The target was the UPF0282 protein Pars_1056 from Pyrobaculum arsenaticum.

Target sequence: MEILPVGEESLGVRSMCLYVETRDVRILFDAGVSLAPRRFGLPPHPRELERARSVRGEIVRLAQQADIITVSHYHRDHFTPWYPSVYMATDGETYKKVYGGKKVLMKSPADLNWSQRRRHYGLAKALQEAGAKAVYADGGEWRIGGTVIRASPPLWHGPAGSKTGRVIAFAVSDGEERLVFVPDVEGPVEPEPVAFLEEVKPTVVVVGGPPTYLGWELERALQRLTEIIDIGPHTLVLAHHLLRDLAWREKIEAVLQRAEKRGVRVATYAGLLGRKDELLEAMRRDLYAAEPAAAQPAEEGIDEGD

Starting nanobody, numbered sequentially along the chain: QVQLVESGGALVQPGGSLRLSCAASGFTFSEYAMRWYRQAPGKEREWVAGISSGGSYTSYEDSVKGRFTISRDDARNTVYLQMNSLKPEDTAVYYCAAYTYDSSGSTYDYWGQGTQVTVSS

Computed backbone of the complex, before any changes:
Amino acid sequence: MEILPVGEESLGVRSMCLYVETRDVRILFDAGVSLAPRRFGLPPHPRELERARSVRGEIVRLAQQADIITVSHYHRDHFTPWYPSVYMATDGETYKKVYGGKKVLMKSPADLNWSQRRRHYGLAKALQEAGAKAVYADGGEWRIGGTVIRASPPLWHGPAGSKTGRVIAFAVSDGEERLVFVPDVEGPVEPEPVAFLEEVKPTVVVVGGPPTYLGWELERALQRLTEIIDIGPHTLVLAHHLLRDLAWREKIEAVLQRAEKRGVRVATYAGLLGRKDELLEAMRRDLYAAEPAAAQPAEEGIDEGD
Amino acid sequence: QVQLVESGGALVQPGGSLRLSCAASGFTFSEYAMRWYRQAPGKEREWVAGISSGGSYTSYEDSVKGRFTISRDDARNTVYLQMNSLKPEDTAVYYCAAYTYDSSGSTYDYWGQGTQVTVSS
Repeated sequence: MEILPVGEESLGVRSMCLYVETRDVRILFDAGVSLAPRRFGLPPHPRELERARSVRGEIVRLAQQADIITVSHYHRDHFTPWYPSVYMATDGETYKKVYGGKKVLMKSPADLNWSQRRRHYGLAKALQEAGAKAVYADGGEWRIGGTVIRASPPLWHGPAGSKTGRVIAFAVSDGEERLVFVPDVEGPVEPEPVAFLEEVKPTVVVVGGPPTYLGWELERALQRLTEIIDIGPHTLVLAHHLLRDLAWREKIEAVLQRAEKRGVRVATYAGLLGRKDELLEAMRRDLYAAEPAAAQPAEEGIDEGD
Repeated sequence: QVQLVESGGALVQPGGSLRLSCAASGFTFSEYAMRWYRQAPGKEREWVAGISSGGSYTSYEDSVKGRFTISRDDARNTVYLQMNSLKPEDTAVYYCAAYTYDSSGSTYDYWGQGTQVTVSS
């Protein structure tokens, strides 16, 4: 199994895009990238815009090699939109290059809030226009040669009842490695994501970590991360929300110490690539303070969201 | 009272080197990004180089990349500009500035009085 990180906050953008290749199948998880329209009262810095364009180029390149593309949920950083966007680095043709002729495993529209239902409707039409073969994946299983792909039932995006809604996770087994992609569970905080992981018994876990930058209590998330470490994967990838905070390592130090004692490697996407973390959104004030930026094109409100 | 005091400006031949210093007092230096600007006679003040608080990010105007290096010493409350391979077009008054953004995106800035750099044979 080959694992290629594509986009994440440690790579300078909002994303969890991951490319996984087995002997039987090539999978691009959540082909999305975005930038926060405002952080610290500031729009994206030119360095963030440049990085989003670079990551989008890589997403397009790998999507053309992929057999299967996932949509875990209907947030802007987890899919490619059908419309032009500066902050998502798209034009009106990008979605065809990403989804054209592909099998798409996507979360069903059940239990979506109004904004997510709108995005689902728009994406479903765009997939049809691109000639993609979309399938609602919730709780499903697919066998492709020696590779098994499983989708979880809907899991909470953070605490149960959260307005952010629900996501699906994906497990991929090639007989040697078992990778689980668990996006946007914000830790997790609820027990159901851990129960899914315990059932799969993964060798690699890729999880959307807690949003440490919001200053919220982390007790439940730290407990869940400890439980994930105790399952015994050889690698735990802590991704996404926690990487919007320059102080994230300090806030989860106990989890990192337990991982070390248990022989579990903890990494970011940048760490998997042998690179330093480049937390550009978390550094936005520092970028603007050091380098004056020319006026940037403001993105219209059509792209505002999660 | 906030003060930024530049020093090290001099007359130098083309191809020469200078090191500018800017000593800061009256504010928490480590919380501020530091910038160098320059103003040639009859021209607008232009940004030359910047360094983030903590020093992890540096950036340069295109015409000085590879020739100038910005650095900071937070223990001495000082920012530096090492200028190598100087050209006549680098002749200007060089200003040190301190910048920060608060949590609401409001800016706070302080400026030095400048130091003259002249590059001429």

All structures and outcomes described here were computed, and none was confirmed by experiment.

## Round 1: The base of CDR3

Carrying A98→R, the binder was predicted to be probably weaker than the starting design, which served as the first reference. A98 had no consistent contact with the target, and with arginine there the complex could not be modelled reliably. A long, charged side chain may fit poorly at the base of CDR3, although no contact showed this. The edit was dropped.

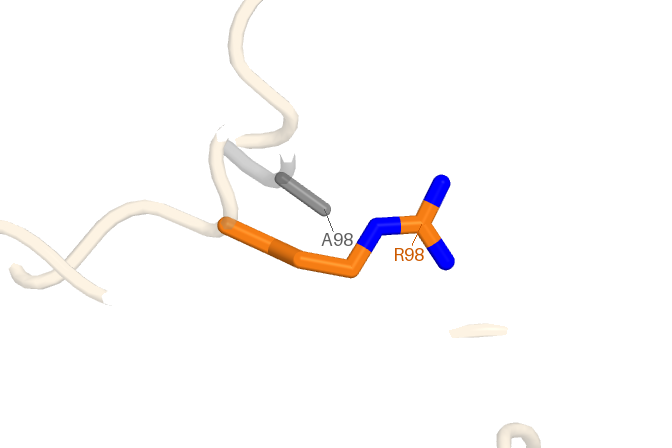
A98→R, with the old side chain in gray and the new in orange; target residues, blue in these close-ups, are too distant to appear here. Here and below, any dashes link polar atoms that lie close in one sampled model; the text follows the consensus of the predictions, so the two can differ.

## Round 2: An arginine in CDR2 and tyrosines in CDR3

Next came G54→R/T100→Y/T107→Y, which hurt predicted binding. None of the three original residues had engaged the target consistently, and the edited binder could not be placed with confidence. This round alone could not show which edit was responsible, and the starting design remained the reference.

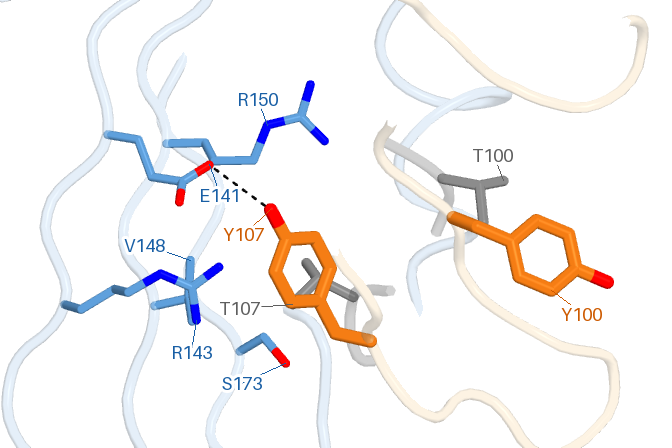
T100→Y/T107→Y, with the old binder superimposed on the new pose and target residues E141, R143, V148, R150 and S173 drawn.

## Round 3: The CDR3 tyrosines alone

T100→Y/T107→Y greatly improved predicted binding and became the reference. Neither position made a lasting target contact, as threonine or as tyrosine, so the contacts did not explain the gain. One or both tyrosines may have helped CDR3 hold a shape suited to binding.

The comparison with round 2 also isolated G54→R: adding that arginine to the same pair turned a large predicted gain into a loss.

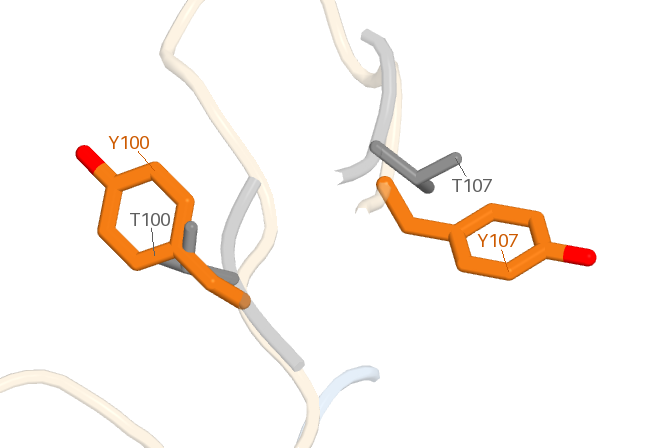
T100→Y/T107→Y, with no target residue near enough to draw.

## Round 4: Positions 54 and 100

With G54→Y/Y100→R, the binder was expected to bind about as well as the reference. Where glycine had made no regular contact, Y54 rested against target L246 and M283, hydrophobic partners that suit an aromatic ring. R100 only grazed target A289, and binder S53 gained a backbone hydrogen bond to target D286.

The new packing may have offset a cost of losing Y100, or both edits may have been neutral. Neither was kept. Since tyrosine fitted at 54, bulk alone seemed an unlikely reason for the trouble with arginine there.

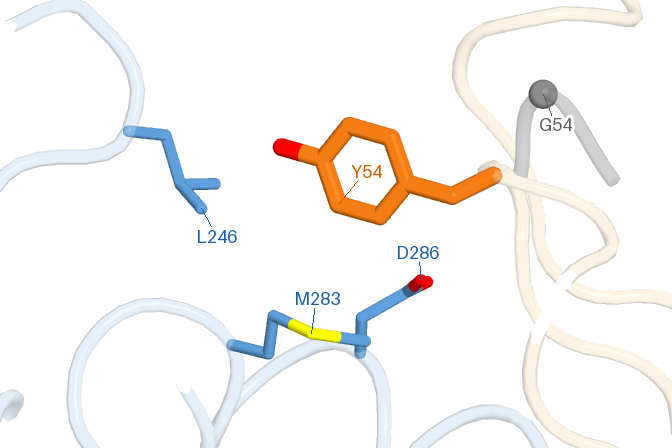
G54→Y with target residues L246, M283 and D286.

## Round 5: Valine at position 100

Carrying Y100→V, the binder was severely impaired in predicted binding and was set aside. Y100 had no stable contact to lose, yet the valine variant gave no dependable binding pose, which pointed to an indirect role. Valine and the original threonine are both short and branched at the β-carbon, whereas tyrosine and arginine are not. The loop may prefer the latter kind, though arginine was only seen alongside a second edit.

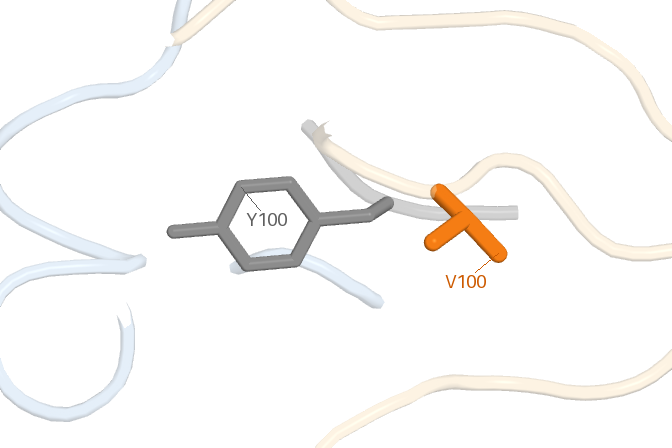
Y100→V, with the old binder overlaid on the new pose and no target residue within drawing range.

## Round 6: Charges at positions 53 and 59

The next pair, S53→E/S59→R, hurt predicted binding badly. In the reference, these CDR2 serines each formed a hydrogen bond to an acidic target residue, S53 to D286 and S59 to E291, against which S59 also packed. After the edits, the binder's placement became uncertain.

Glutamate at 53 would plausibly be repelled by D286. Arginine at 59 would complement E291 in charge but might be too long for the space the serine occupied. The two effects were not separated, and both edits were discarded.

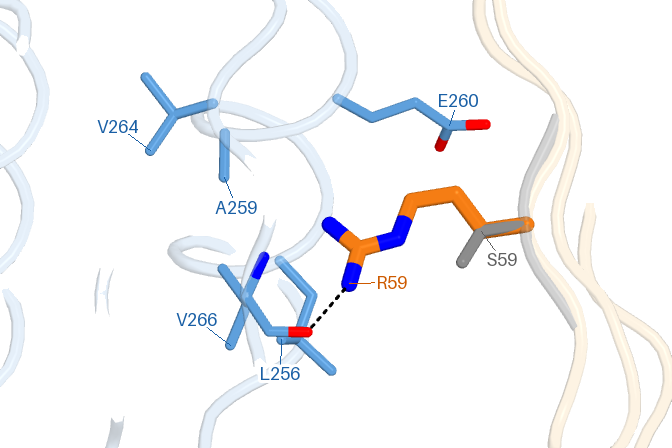
S59→R, with the old binder superimposed on the new pose and target residues L256, A259, E260, V264 and V266 drawn.

## Round 7: Positions 53 and 54

S53→R/G54→S improved computed binding, and both edits entered the reference. R53 replaced the serine's hydrogen bond to target D286 with a salt bridge. It also came close to the positive charge of target R285, apparently at a tolerable cost. S54, like the glycine before it, found no regular partner. The salt bridge was therefore the likelier source of the gain, although S53→R was never tried alone.

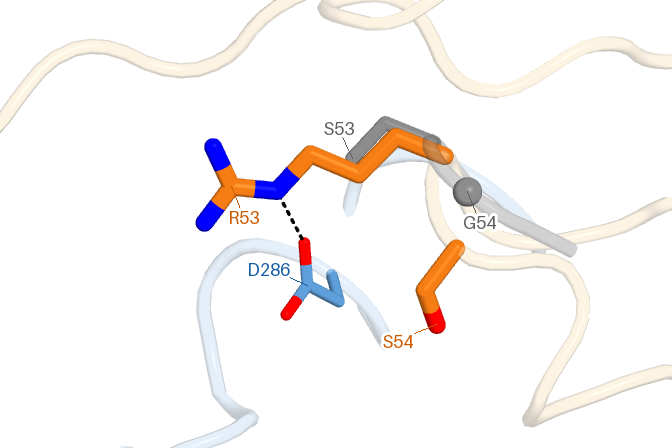
S53→R/G54→S with target residue D286.

## Round 8: Threonine at position 56

Once S56→T was made, the binder was predicted to bind worse, so the reference kept its serine. S56 in CDR2 had brushed target M283. The threonine lost that contact, and the binder adopted a different pose. The added methyl group may have disturbed the loop in this particular sequence, since losing so light a contact hardly explained the result.

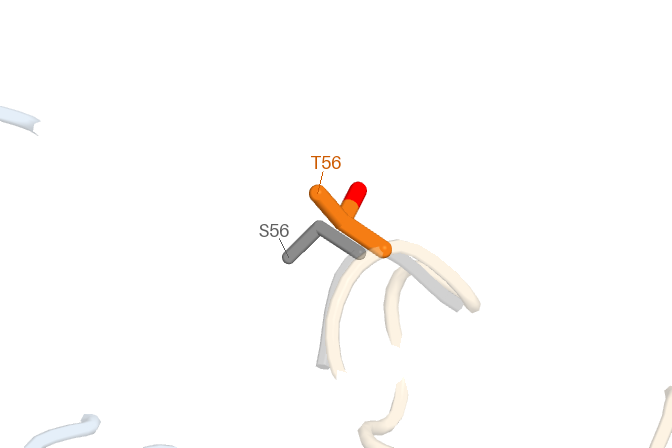
S56→T, with the old binder overlaid on the new pose and no target residue close enough to show.

## Round 9: Glycines in CDR1 and CDR2

Carrying A33→G/S54→G, the binder was essentially unchanged in predicted binding. A33 in CDR1 had sat against target A289 and A290, while glycine, lacking the methyl group, kept only a faint contact with A289. Position 54 still had no consistent partner, and binder S52 gained packing against target D286. Neither the alanine's packing nor the hydroxyl of S54 appeared essential. The reference stayed as it was.

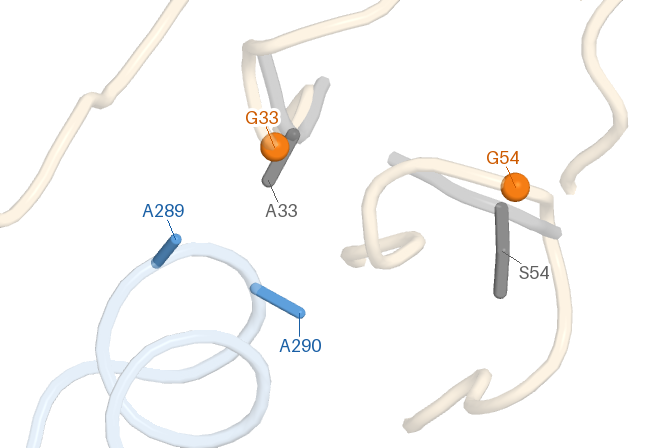
A33→G/S54→G with target residues A289 and A290.

## Round 10: Positions 33, 61 and 103

Then came A33→G/E61→A/S103→E, which helped predicted binding slightly and became the reference. G33 again gave up the alanine's packing for a light touch on target A289. Framework position 61 had no persistent contact before or after. In CDR3, E103 skimmed target F40, G41 and R285, just as the serine had.

A negative charge near R285 could be favorable even without a salt bridge. That remained an inference, because the small gain belonged to the three edits together.

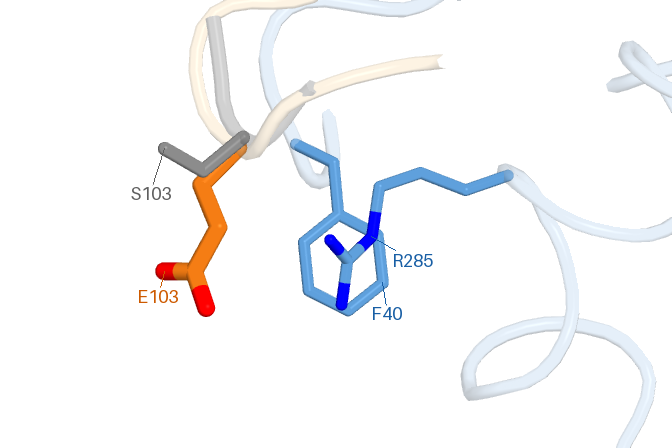
S103→E with target residues F40 and R285.

## Round 11: Basic residues at positions 65 and 106

K65→R/S106→K had no appreciable effect on modelled binding and was not retained. Framework K65 had been close to target R47, a pairing of like charges that R65 no longer showed. Position 106 in CDR3 made no sustained contact as either serine or lysine. Any relief of repulsion brought no net benefit in this pair.

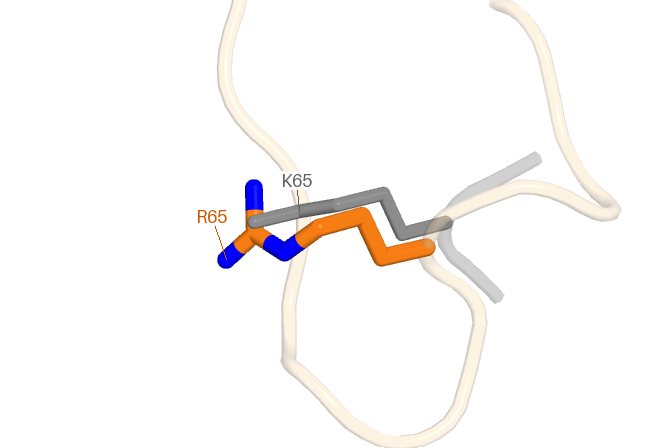
K65→R, with no target residue near enough to appear.

## Round 12: Positions 56 and 62

With S56→T/D62→K, the binder was expected to bind about equally well, and the reference stood. This time T56 preserved the serine's glancing contact with target M283. The charge reversal at framework position 62 neither made nor broke a regular contact. The penalty for threonine in round 8 thus seemed to depend on the surrounding sequence.

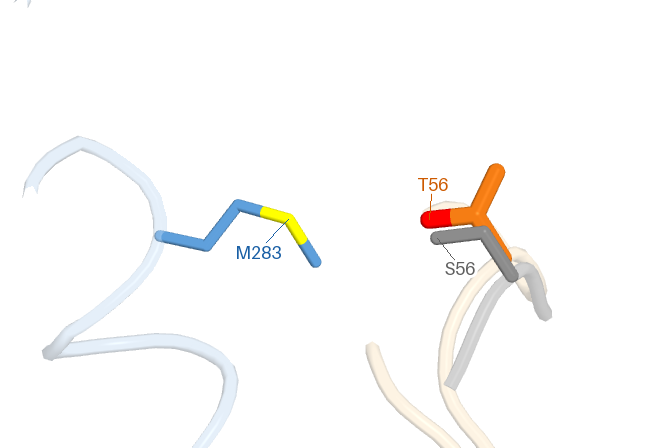
S56→T with target residue M283.

## Round 13: Positions 56, 65 and 99

Carrying S56→T/K65→R/Y99→W, the binder was about level with the reference in predicted binding. W99 in CDR3 lay against target A289 as the tyrosine had, so the larger ring found no new partner. T56 lightly touched target K276 as well as M283, and R65 stayed near the like charge of target R47.

Elsewhere, binder Y57 traded packing against target R47 for M283, S59 gained a hydrogen bond to R47, and E103 settled against target F40. These rearrangements gave no net advantage, and the edits were left out.

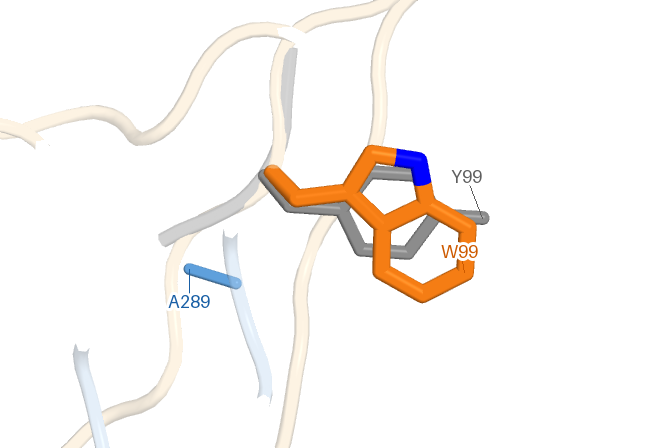
Y99→W with target residue A289.

## Round 14: Starting residues at positions 33, 54 and 61

The reversions G33→A/S54→G/A61→E made little difference to predicted binding and were not adopted. A33 regained its packing against target A289 and A290, positions 54 and 61 remained without firm contacts, and binder Y101 gained a backbone hydrogen bond to target R285. This variant still held R53 and E103, which supported, without proving, the view that they mattered more than the edits that had accompanied them.

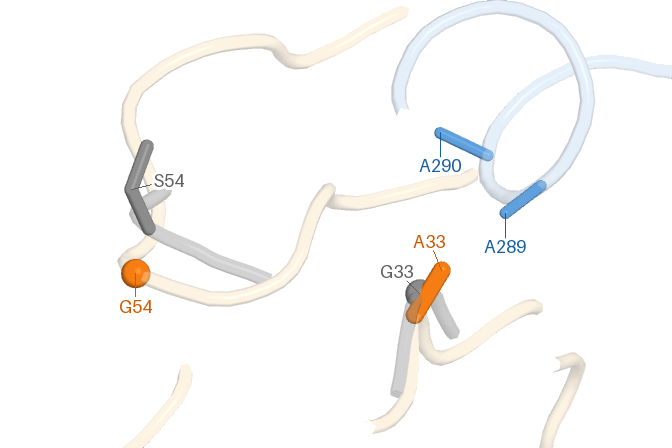
G33→A/S54→G with target residues A289 and A290.

## The resulting design and the target's preferences

The best design was the reference set in round 10, carrying A33→G/S53→R/G54→S/E61→A/T100→Y/S103→E/T107→Y. It was predicted to bind far better than the start, with a confidently modelled interface.

Final sequence: QVQLVESGGALVQPGGSLRLSCAASGFTFSEYGMRWYRQAPGKEREWVAGISRSGSYTSYADSVKGRFTISRDDARNTVYLQMNSLKPEDTAVYYCAAYYYDESGSYYDYWGQGTQVTVSS

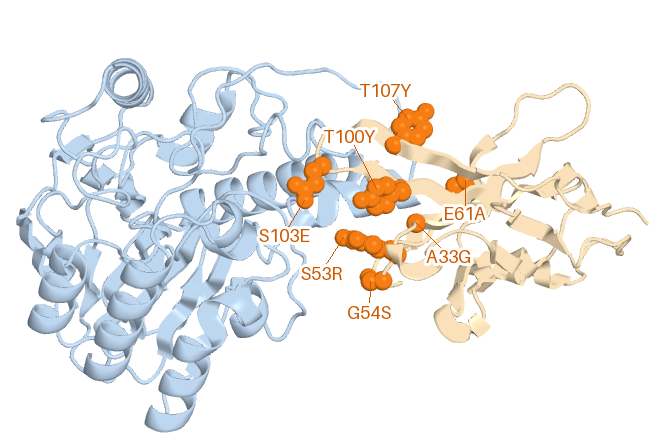
The whole final complex, with the target in pale blue, the binder in pale orange and the side chains that differ from the start as orange spheres.

The predictions favored a binder that gripped target R285 through P292, with further contacts at F40, L42 and R47. Binder R35 and W47 supplied hydrogen bonds to the target backbone, R35 at Y288 and A289 and W47 at A290, and both lay against P292. Aromatic side chains did much of the packing: binder Y57 against R47, L287 and A290, Y99 against A289, and Y101 against L42, R285, Y288 and A289. Binder Y57 and S59 hydrogen-bonded to target E291, Y57 also to R47, and binder G105 paired its backbone with that of target F40. Of these binder positions, only 59 and 99 were varied, so the case for the rest came from modelled contacts alone.

Among the edits, the predictions most favored tyrosines at 100 and 107, despite their lack of direct contacts. They also favored arginine at 53 facing target D286 and, more tentatively, glutamate at 103 near target R285. Position 33 accepted alanine or glycine, 54 accepted glycine or serine, and 99 accepted tyrosine or tryptophan, while serine was the safer choice at 56. The predictions argued against arginine at 54, valine at 100, the combination of glutamate at 53 with arginine at 59, and probably arginine at 98.